Biochemist: The target is 3-hydroxyacyl-ACP dehydratase from Geomonas.

Target sequence: MNSIIAKEITASRLGAESDSEGGCRGRYRFDAGFAGFDGHFPGFPILPAIVEIHSVVSLVGAVRQTPQRLVSVQDAKFLNPVRPGQELQVACRPRTVQGKELCDAKLTVGEVTVATMLLELALEESP

Starting minibinder sequence: EKTFVEDAIQLAKELAETVEDKEEQKKQFRKKLKEIAKKHKPEVGYMNPSQQFQLAWDLYLLLQ

Predicted structure:
């Protein structure tokens, strides 16, 4: 993941917490100045879906206190846009599929489901 | 049933096997991705073609 985008995603995180079931929750707000909006339609910006994926990766890394990298994306569905200033809520839980531990993530804005995805993560190999 | 991302990454892999020039791969990918996006309209219908391309191509390169 691009280090500039990674830092701006971390700067956009409002909160991160673990739960008692091995999962986590986080909240983000991407303001109009977020670099991921560059070139994405004057007066009509929406958050790139790749940033939504990286927001999940960043959240898990923060909760585990160990940076993560994306290994695979399964069953990803992008259902509704996220606009600048909206609060993106991320909920992750562990899920075992065919012997792999995956991150089962649901992203929402208010009551609206924005995206769902099943991510395979691993420890970042470089500091 | 495959999702938009899964179909799009497969298309990118097939183009990499049949088209040598990377810029031509991207051009053909953008063109053919429109039909994949129509197939998966509930998942990506709010995105314009550039947003669909950015998602799929960036993931393809990231996950190689």
């Amino acid at each position: 993941m691009n280090s500039i985008i990674a830092k701006e995603i971390t700067a956009s995180r409002l909160g991160a917490e673990s739960d008692s079931e091995g999962g986590c929750r986080g909240r983000y707000r991407f303001d109009a100045g977020f670099a991921g909006f560059d070139g994405h339609f004057p007066g009509f910006p929406i958050l790139p879906a790749i940033v939504e994926i990286h927001s999940v990766v960043s959240l898990v890394g923060a909760v585990r206190q160990t940076p993560q990298r994306l290994v695979s994306v399964q069953d990803a569905k992008f259902l509704n846009p996220v606009r600048p200033g909206q609060e993106l809520q991320v909920a992750c839980r562990p899920r075992t599929v065919q012997g792999k531990e995956l991150c089962d993530a649901k992203l929402t804005v208010g009551e609206v489901t924005v995206a769902t995805m099943l991510l395979e993560l691993a420890l970042e190999e470089s500091p | 049933e495959k999702t938009f991302v899964e179909d799009a990454i497969q298309l990118a892999k097939e183009l990499a096997e049949t088209v040598e020039d990377k810029e031509e791969q991207k051009k053909q990918f953008r063109k053919k991705l429109k039909e994949i996006a129509k197939k998966h309209k509930p998942e990506v219908g709010y995105m314009n073609p550039s947003q669909q391309f950015q998602l799929a191509w960036d993931l393809y390169l990231l996950l190689q």

Structural biologist: All structures and binding outcomes here are computed, not measured.

Biochemist: The first candidate is E43->L, in binder helix 2, where the glutamate rests against target K77. Is it likely to strengthen binding?

Structural biologist: No, it is predicted to weaken it greatly, so the starting design remains our reference, the best so far. Leucine still meets K77 and adds a backbone hydrogen bond to target F78, while binder Y46 loses target I46. Removing a negative charge beside a lysine probably explains the cost.

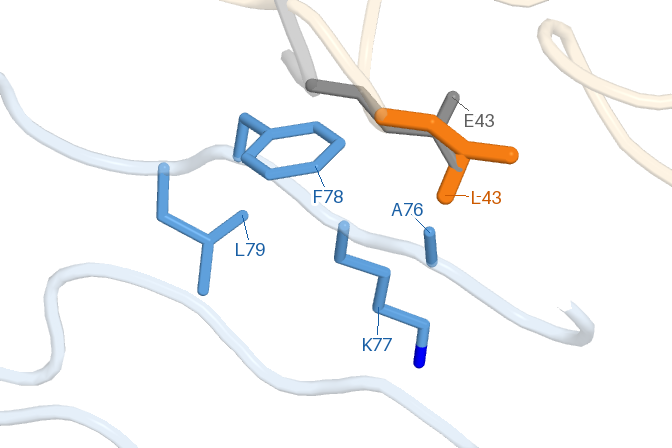
E43->L near target A76, K77, F78 and L79, with the old side chain gray, the new one orange and target residues blue. These views use one predicted model apiece and draw its polar contacts as dashes; the text goes by what most predictions agree on, which may be fewer bonds.

Biochemist: Binder L63, in helix 3, touches target L70 and V71. Is L63->I deleterious to binding?

Structural biologist: Yes, it is predicted to be. Isoleucine keeps L70 but loses V71, and contacts gained elsewhere don't compensate. Its branch close to the backbone may fit this spot less well.

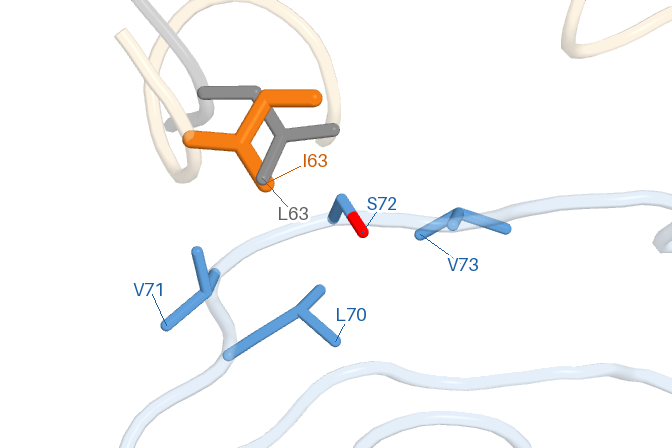
L63->I beside target L70, V71, S72 and V73.

Biochemist: Binder L59, in the same helix, lies against target I50 and I53. What would you anticipate from L59->Q?

Structural biologist: A steep decline in predicted binding. The binder can't be placed reliably, so there are no new contacts to describe. A polar amide probably suits those hydrophobic isoleucines poorly.

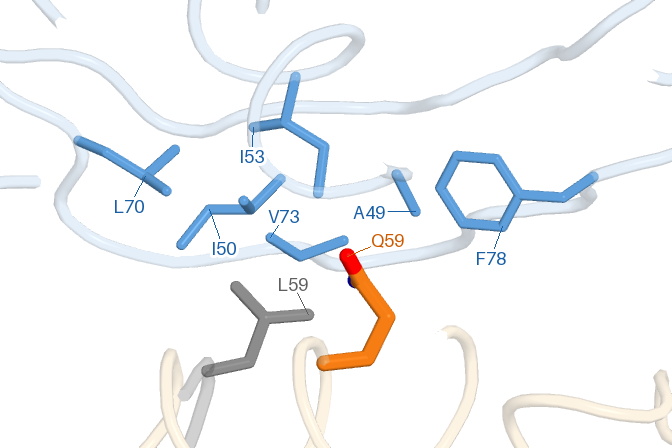
L59->Q with target A49, I50, I53, L70, V73 and F78.

Biochemist: Binder L55, also in helix 3, contacts target A49, I50 and F78. Does L55->I make a better binder than the reference?

Structural biologist: No, it is modelled as a poorer one. Isoleucine keeps the same partners, and binder T3 and V5 gain target A76 and F78 respectively, so the contacts don't explain the decline.

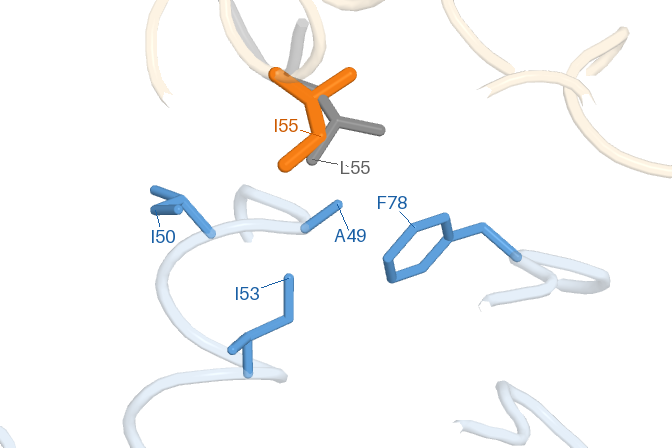
L55->I among target A49, I50, I53 and F78.

Biochemist: Evaluate L63->P, replacing the binder leucine against target L70 and V71: better, worse or equivalent?

Structural biologist: Worse, by prediction. Proline only grazes V71, and binder L59 loses target I50. Proline has less reach and no backbone amide hydrogen, so it may also unsettle the helix end.

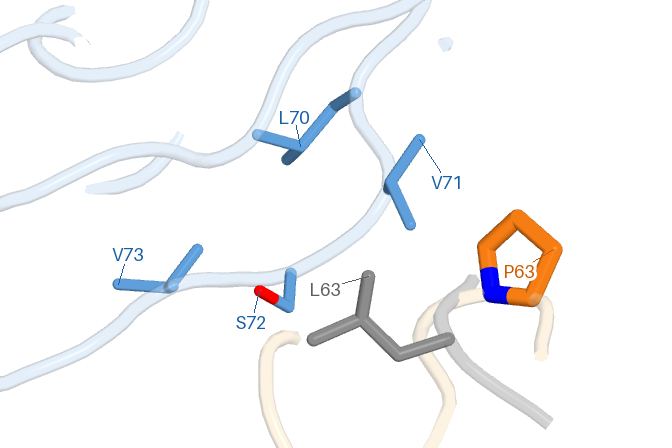
L63->P beside target L70, V71, S72 and V73.

Biochemist: Back at binder L59, which meets target I50 and I53, is L59->M likely to strengthen binding?

Structural biologist: No, it is expected to weaken it. Methionine keeps I53 but trades I50 for target V73, with some new contacts elsewhere. Hydrophobicity alone seems insufficient, and leucine's compact, branched shape may matter.

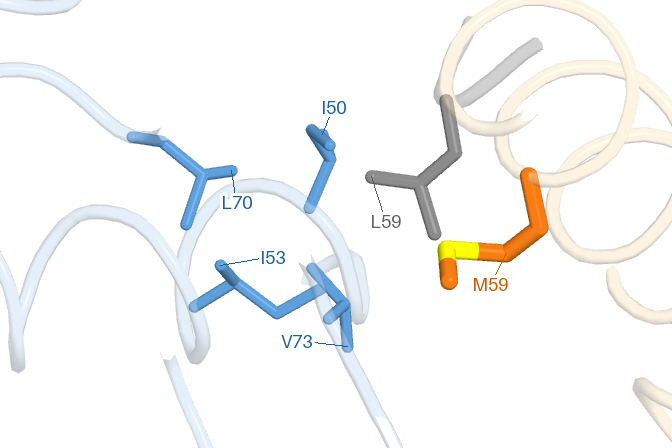
L59->M with target I50, I53, L70 and V73.

Biochemist: Is L63->F deleterious, given that the binder's leucine contacts target L70 and V71?

Structural biologist: Yes, computed binding declines. The ring keeps both and extends to target S72 and V73, so lost contacts aren't the explanation. With isoleucine and proline also poorer, I infer a preference for leucine's shape.

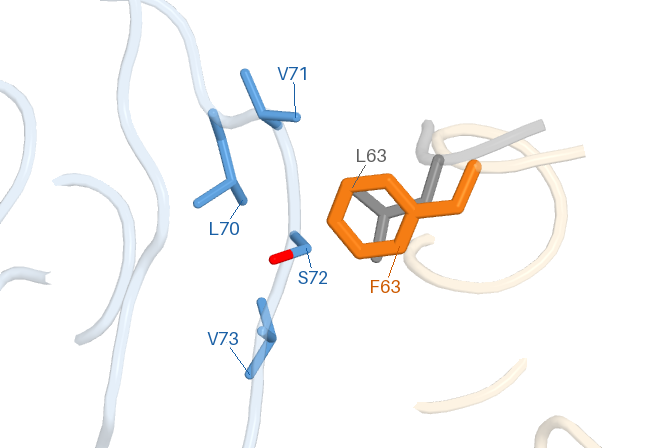
L63->F beside target L70, V71, S72 and V73.

Biochemist: What would you anticipate from E43->D, shortening the binder side chain that rests against target K77?

Structural biologist: A predicted improvement, and this candidate becomes the reference. Aspartate forms a salt bridge with K77, and its backbone hydrogen-bonds to that of target F78. Binder L59 gains target V73 and binder L62 gains target H54, although binder Y46 loses target I46. Leucine made that backbone bond too, so a well-placed negative charge is the likelier cause.

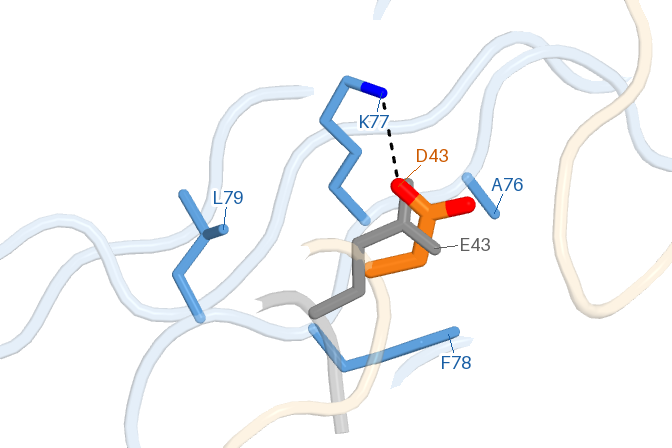
E43->D near target A76, K77, F78 and L79.

Biochemist: Binder L62, in helix 3, now touches target H54. Is the L62->M version a better binder?

Structural biologist: No, they're predicted to be on par, and the reference stays. Methionine keeps H54 and adds target L70, while binder V5 reaches target A76. These additions apparently contribute little.

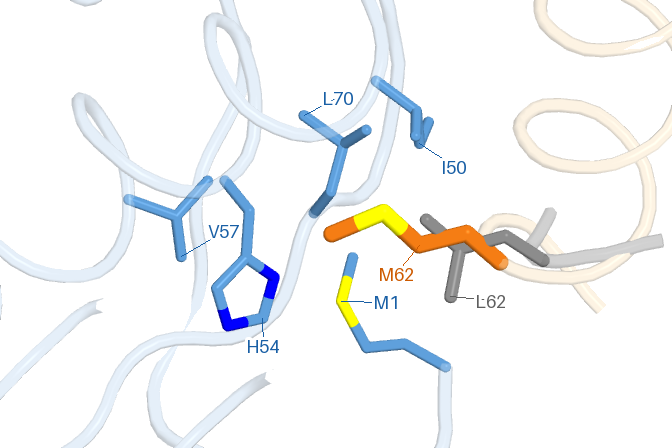
L62->M with target M1, I50, H54, V57 and L70.

Biochemist: Binder E6, in helix 1, lies against target Q74. Is E6->P better, worse or equivalent?

Structural biologist: Worse in the predictions. Proline only brushes target V73 and Q74. Binder T3 gains a hydrogen bond to target D75, but binder L62 loses target H54. Giving up glutamate's contact may be the cost, perhaps along with strain in the helix.

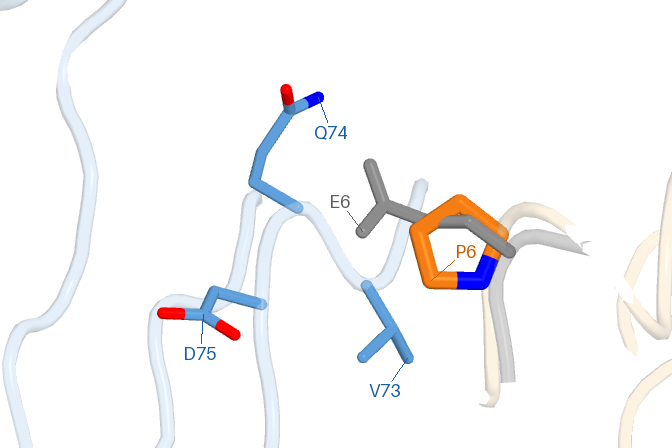
E6->P near target V73, Q74 and D75.

Biochemist: Binder T3 sits in a loop against target D75. Is T3->I likely to strengthen binding?

Structural biologist: No, predicted binding is much weaker. Isoleucine still touches D75, so the contacts don't account for it. Possibly a charged aspartate prefers a hydroxyl neighbour to pure hydrocarbon.

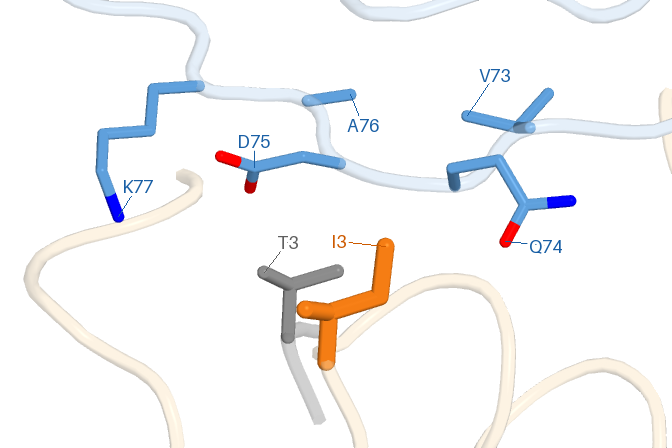
T3->I with target V73, Q74, D75, A76 and K77.

Biochemist: E6->K reverses the binder's charge where it touches target Q74. Is that substitution deleterious?

Structural biologist: Yes, as modelled. Lysine keeps the contact and hydrogen-bonds to the Q74 backbone, but binder T3 loses target D75. Since proline also fares worse, glutamate may help position this end of the binder.

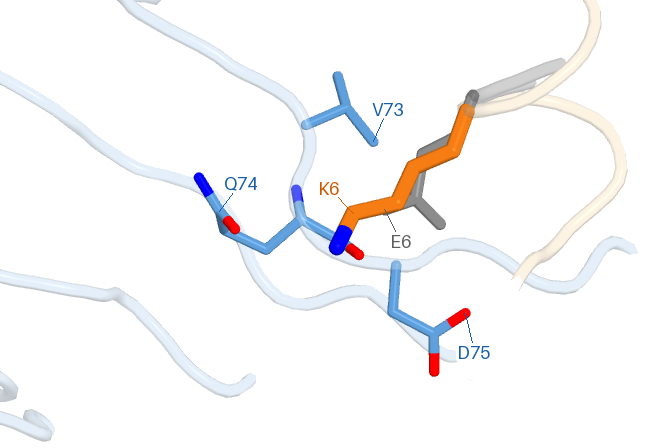
E6->K near target V73, Q74 and D75.

Biochemist: Binder V5, in helix 1, contacts target V73. What would you expect from V5->S?

Structural biologist: A large predicted decline. Serine only skims target V73, A76 and F78, and binder L59 loses V73. A small polar group probably leaves this hydrophobic patch poorly covered.

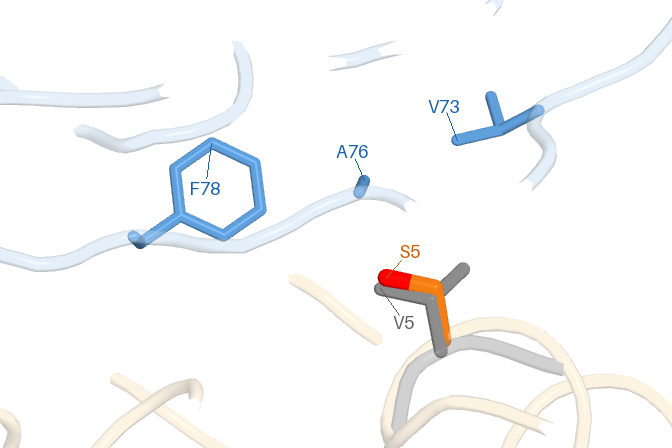
V5->S among target V73, A76 and F78.

Biochemist: Binder D43 has its salt bridge to target K77 and backbone bond to target F78. Does D43->S bind better than the reference?

Structural biologist: No, it is predicted to be poorer. Serine keeps the backbone bond and touches K77, but cannot form a salt bridge. That again suggests the charge matters.

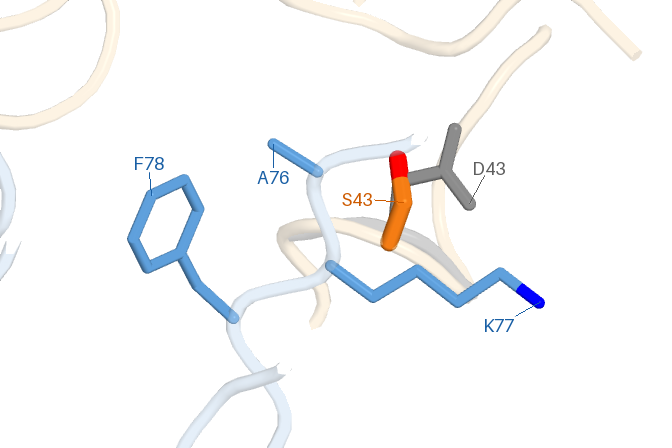
D43->S near target A76, K77 and F78.

Biochemist: Binder P42, in helix 2, hardly reaches target L79. How do you rate P42->L: better, worse or equivalent?

Structural biologist: Equivalent in computed binding, so proline stays. Leucine's contact with L79 is just as marginal, which suggests a peripheral position.

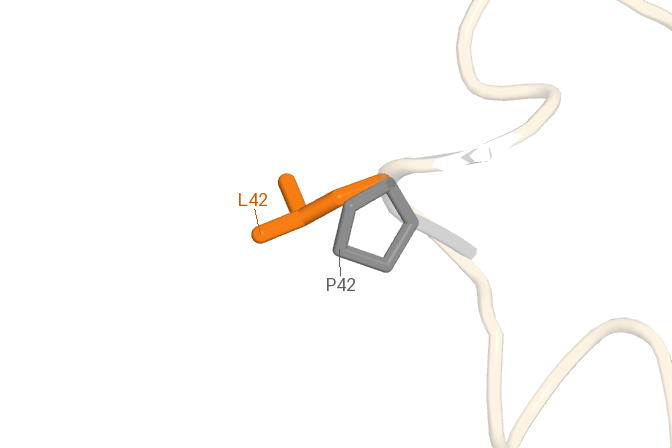
P42->L, with no target residue close enough to be drawn.

Biochemist: Is D43->V likely to strengthen binding, replacing the binder aspartate that pairs with target K77 and bonds to target F78?

Structural biologist: No, it is expected to weaken it greatly. The backbone bond and K77 contact survive, but the salt bridge goes, and binder L59 loses target V73. As with leucine, a hydrophobic side chain seems badly suited beside this lysine.

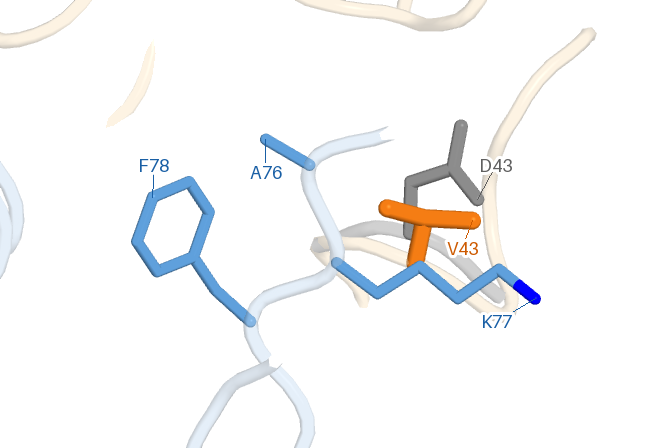
D43->V near target A76, K77 and F78.

Biochemist: In the current reference, binder L55 touches target A49 and F78. Is L55->F deleterious?

Structural biologist: No, it is predicted to be advantageous, and it joins D43 in the new reference. Phenylalanine keeps both partners and adds target I50 and I53. The larger ring probably fills this hydrophobic site more fully than leucine or isoleucine can.

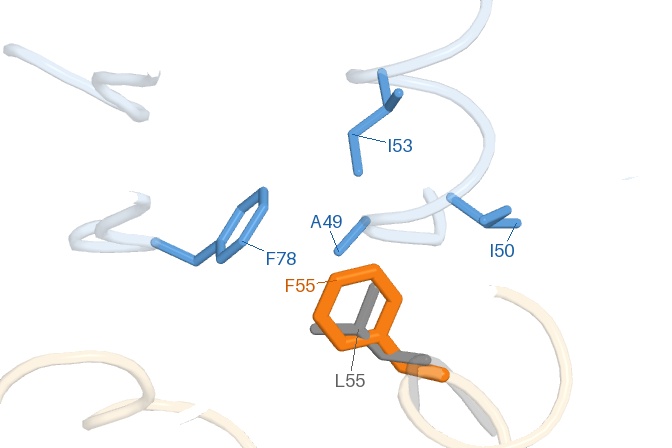
L55->F among target A49, I50, I53 and F78.

Biochemist: With that ring present, binder L62 contacts target H54 and L70. What would you anticipate from L62->M now?

Structural biologist: Essentially no predicted change, so leucine stays. Methionine keeps both, and it and binder D58 each gain target I50. This position appears to accept either side chain.

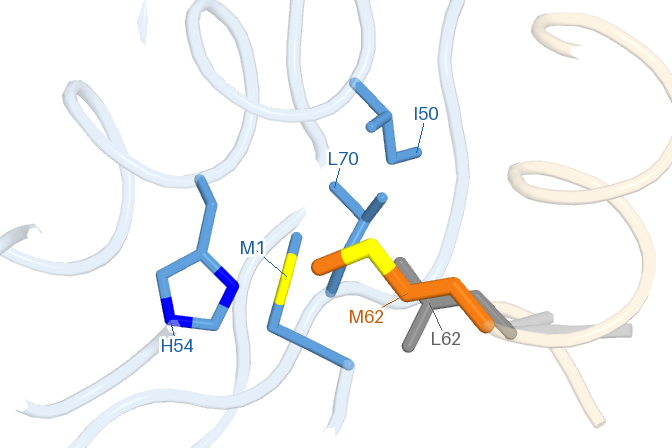
L62->M with target M1, I50, H54 and L70.

Biochemist: Which design is best overall?

Structural biologist: The one carrying E43->D and L55->F. It is predicted to bind far better than the starting design, with a confidently modelled interface.

Final sequence: EKTFVEDAIQLAKELAETVEDKEEQKKQFRKKLKEIAKKHKPDVGYMNPSQQFQFAWDLYLLLQ

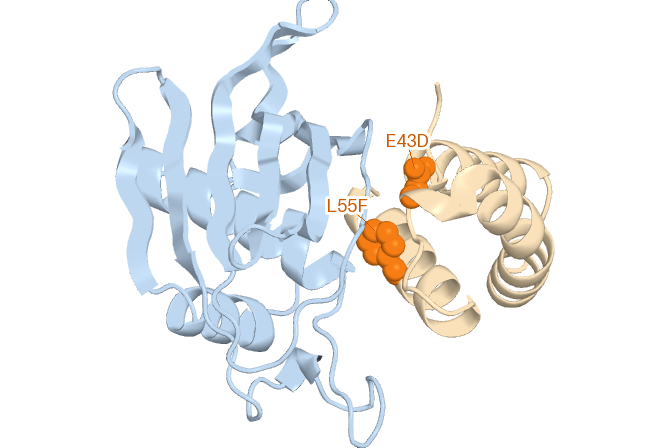
The whole final complex, with the target pale blue, the binder pale orange and the substituted side chains D43 and F55 as orange spheres.

Biochemist: What does this target want from a binder?

Structural biologist: The predictions favor a well-fitted hydrophobic face on helix 3. That means phenylalanine at binder position 55 against target A49, I50, I53 and F78, leucine at 59 against target I50, I53 and V73, and leucine at 63 against target L70 and V71. Near the binder's N-terminus, they favor keeping T3, V5 and E6 beside target D75, V73 and Q74 respectively.

At binder position 43 they favor aspartate. Its backbone bond to target F78 persists in the final model, but the salt bridge to target K77 does not, so the charge explanation remains tentative. Binder Y46 and M47 also cover target F78, and binder Q51 meets target F41, though no candidate tests them.

Binder positions 42 and 62 tolerate the substitutions tried. The predictions argue against polar replacements at 5 and 59, hydrophobic ones at 3 and 43, proline at 6 and 63, and lysine at 6. Even conservative hydrophobic swaps at 55, 59 and 63 can lower predicted binding, and extra contacts alone don't assure a gain.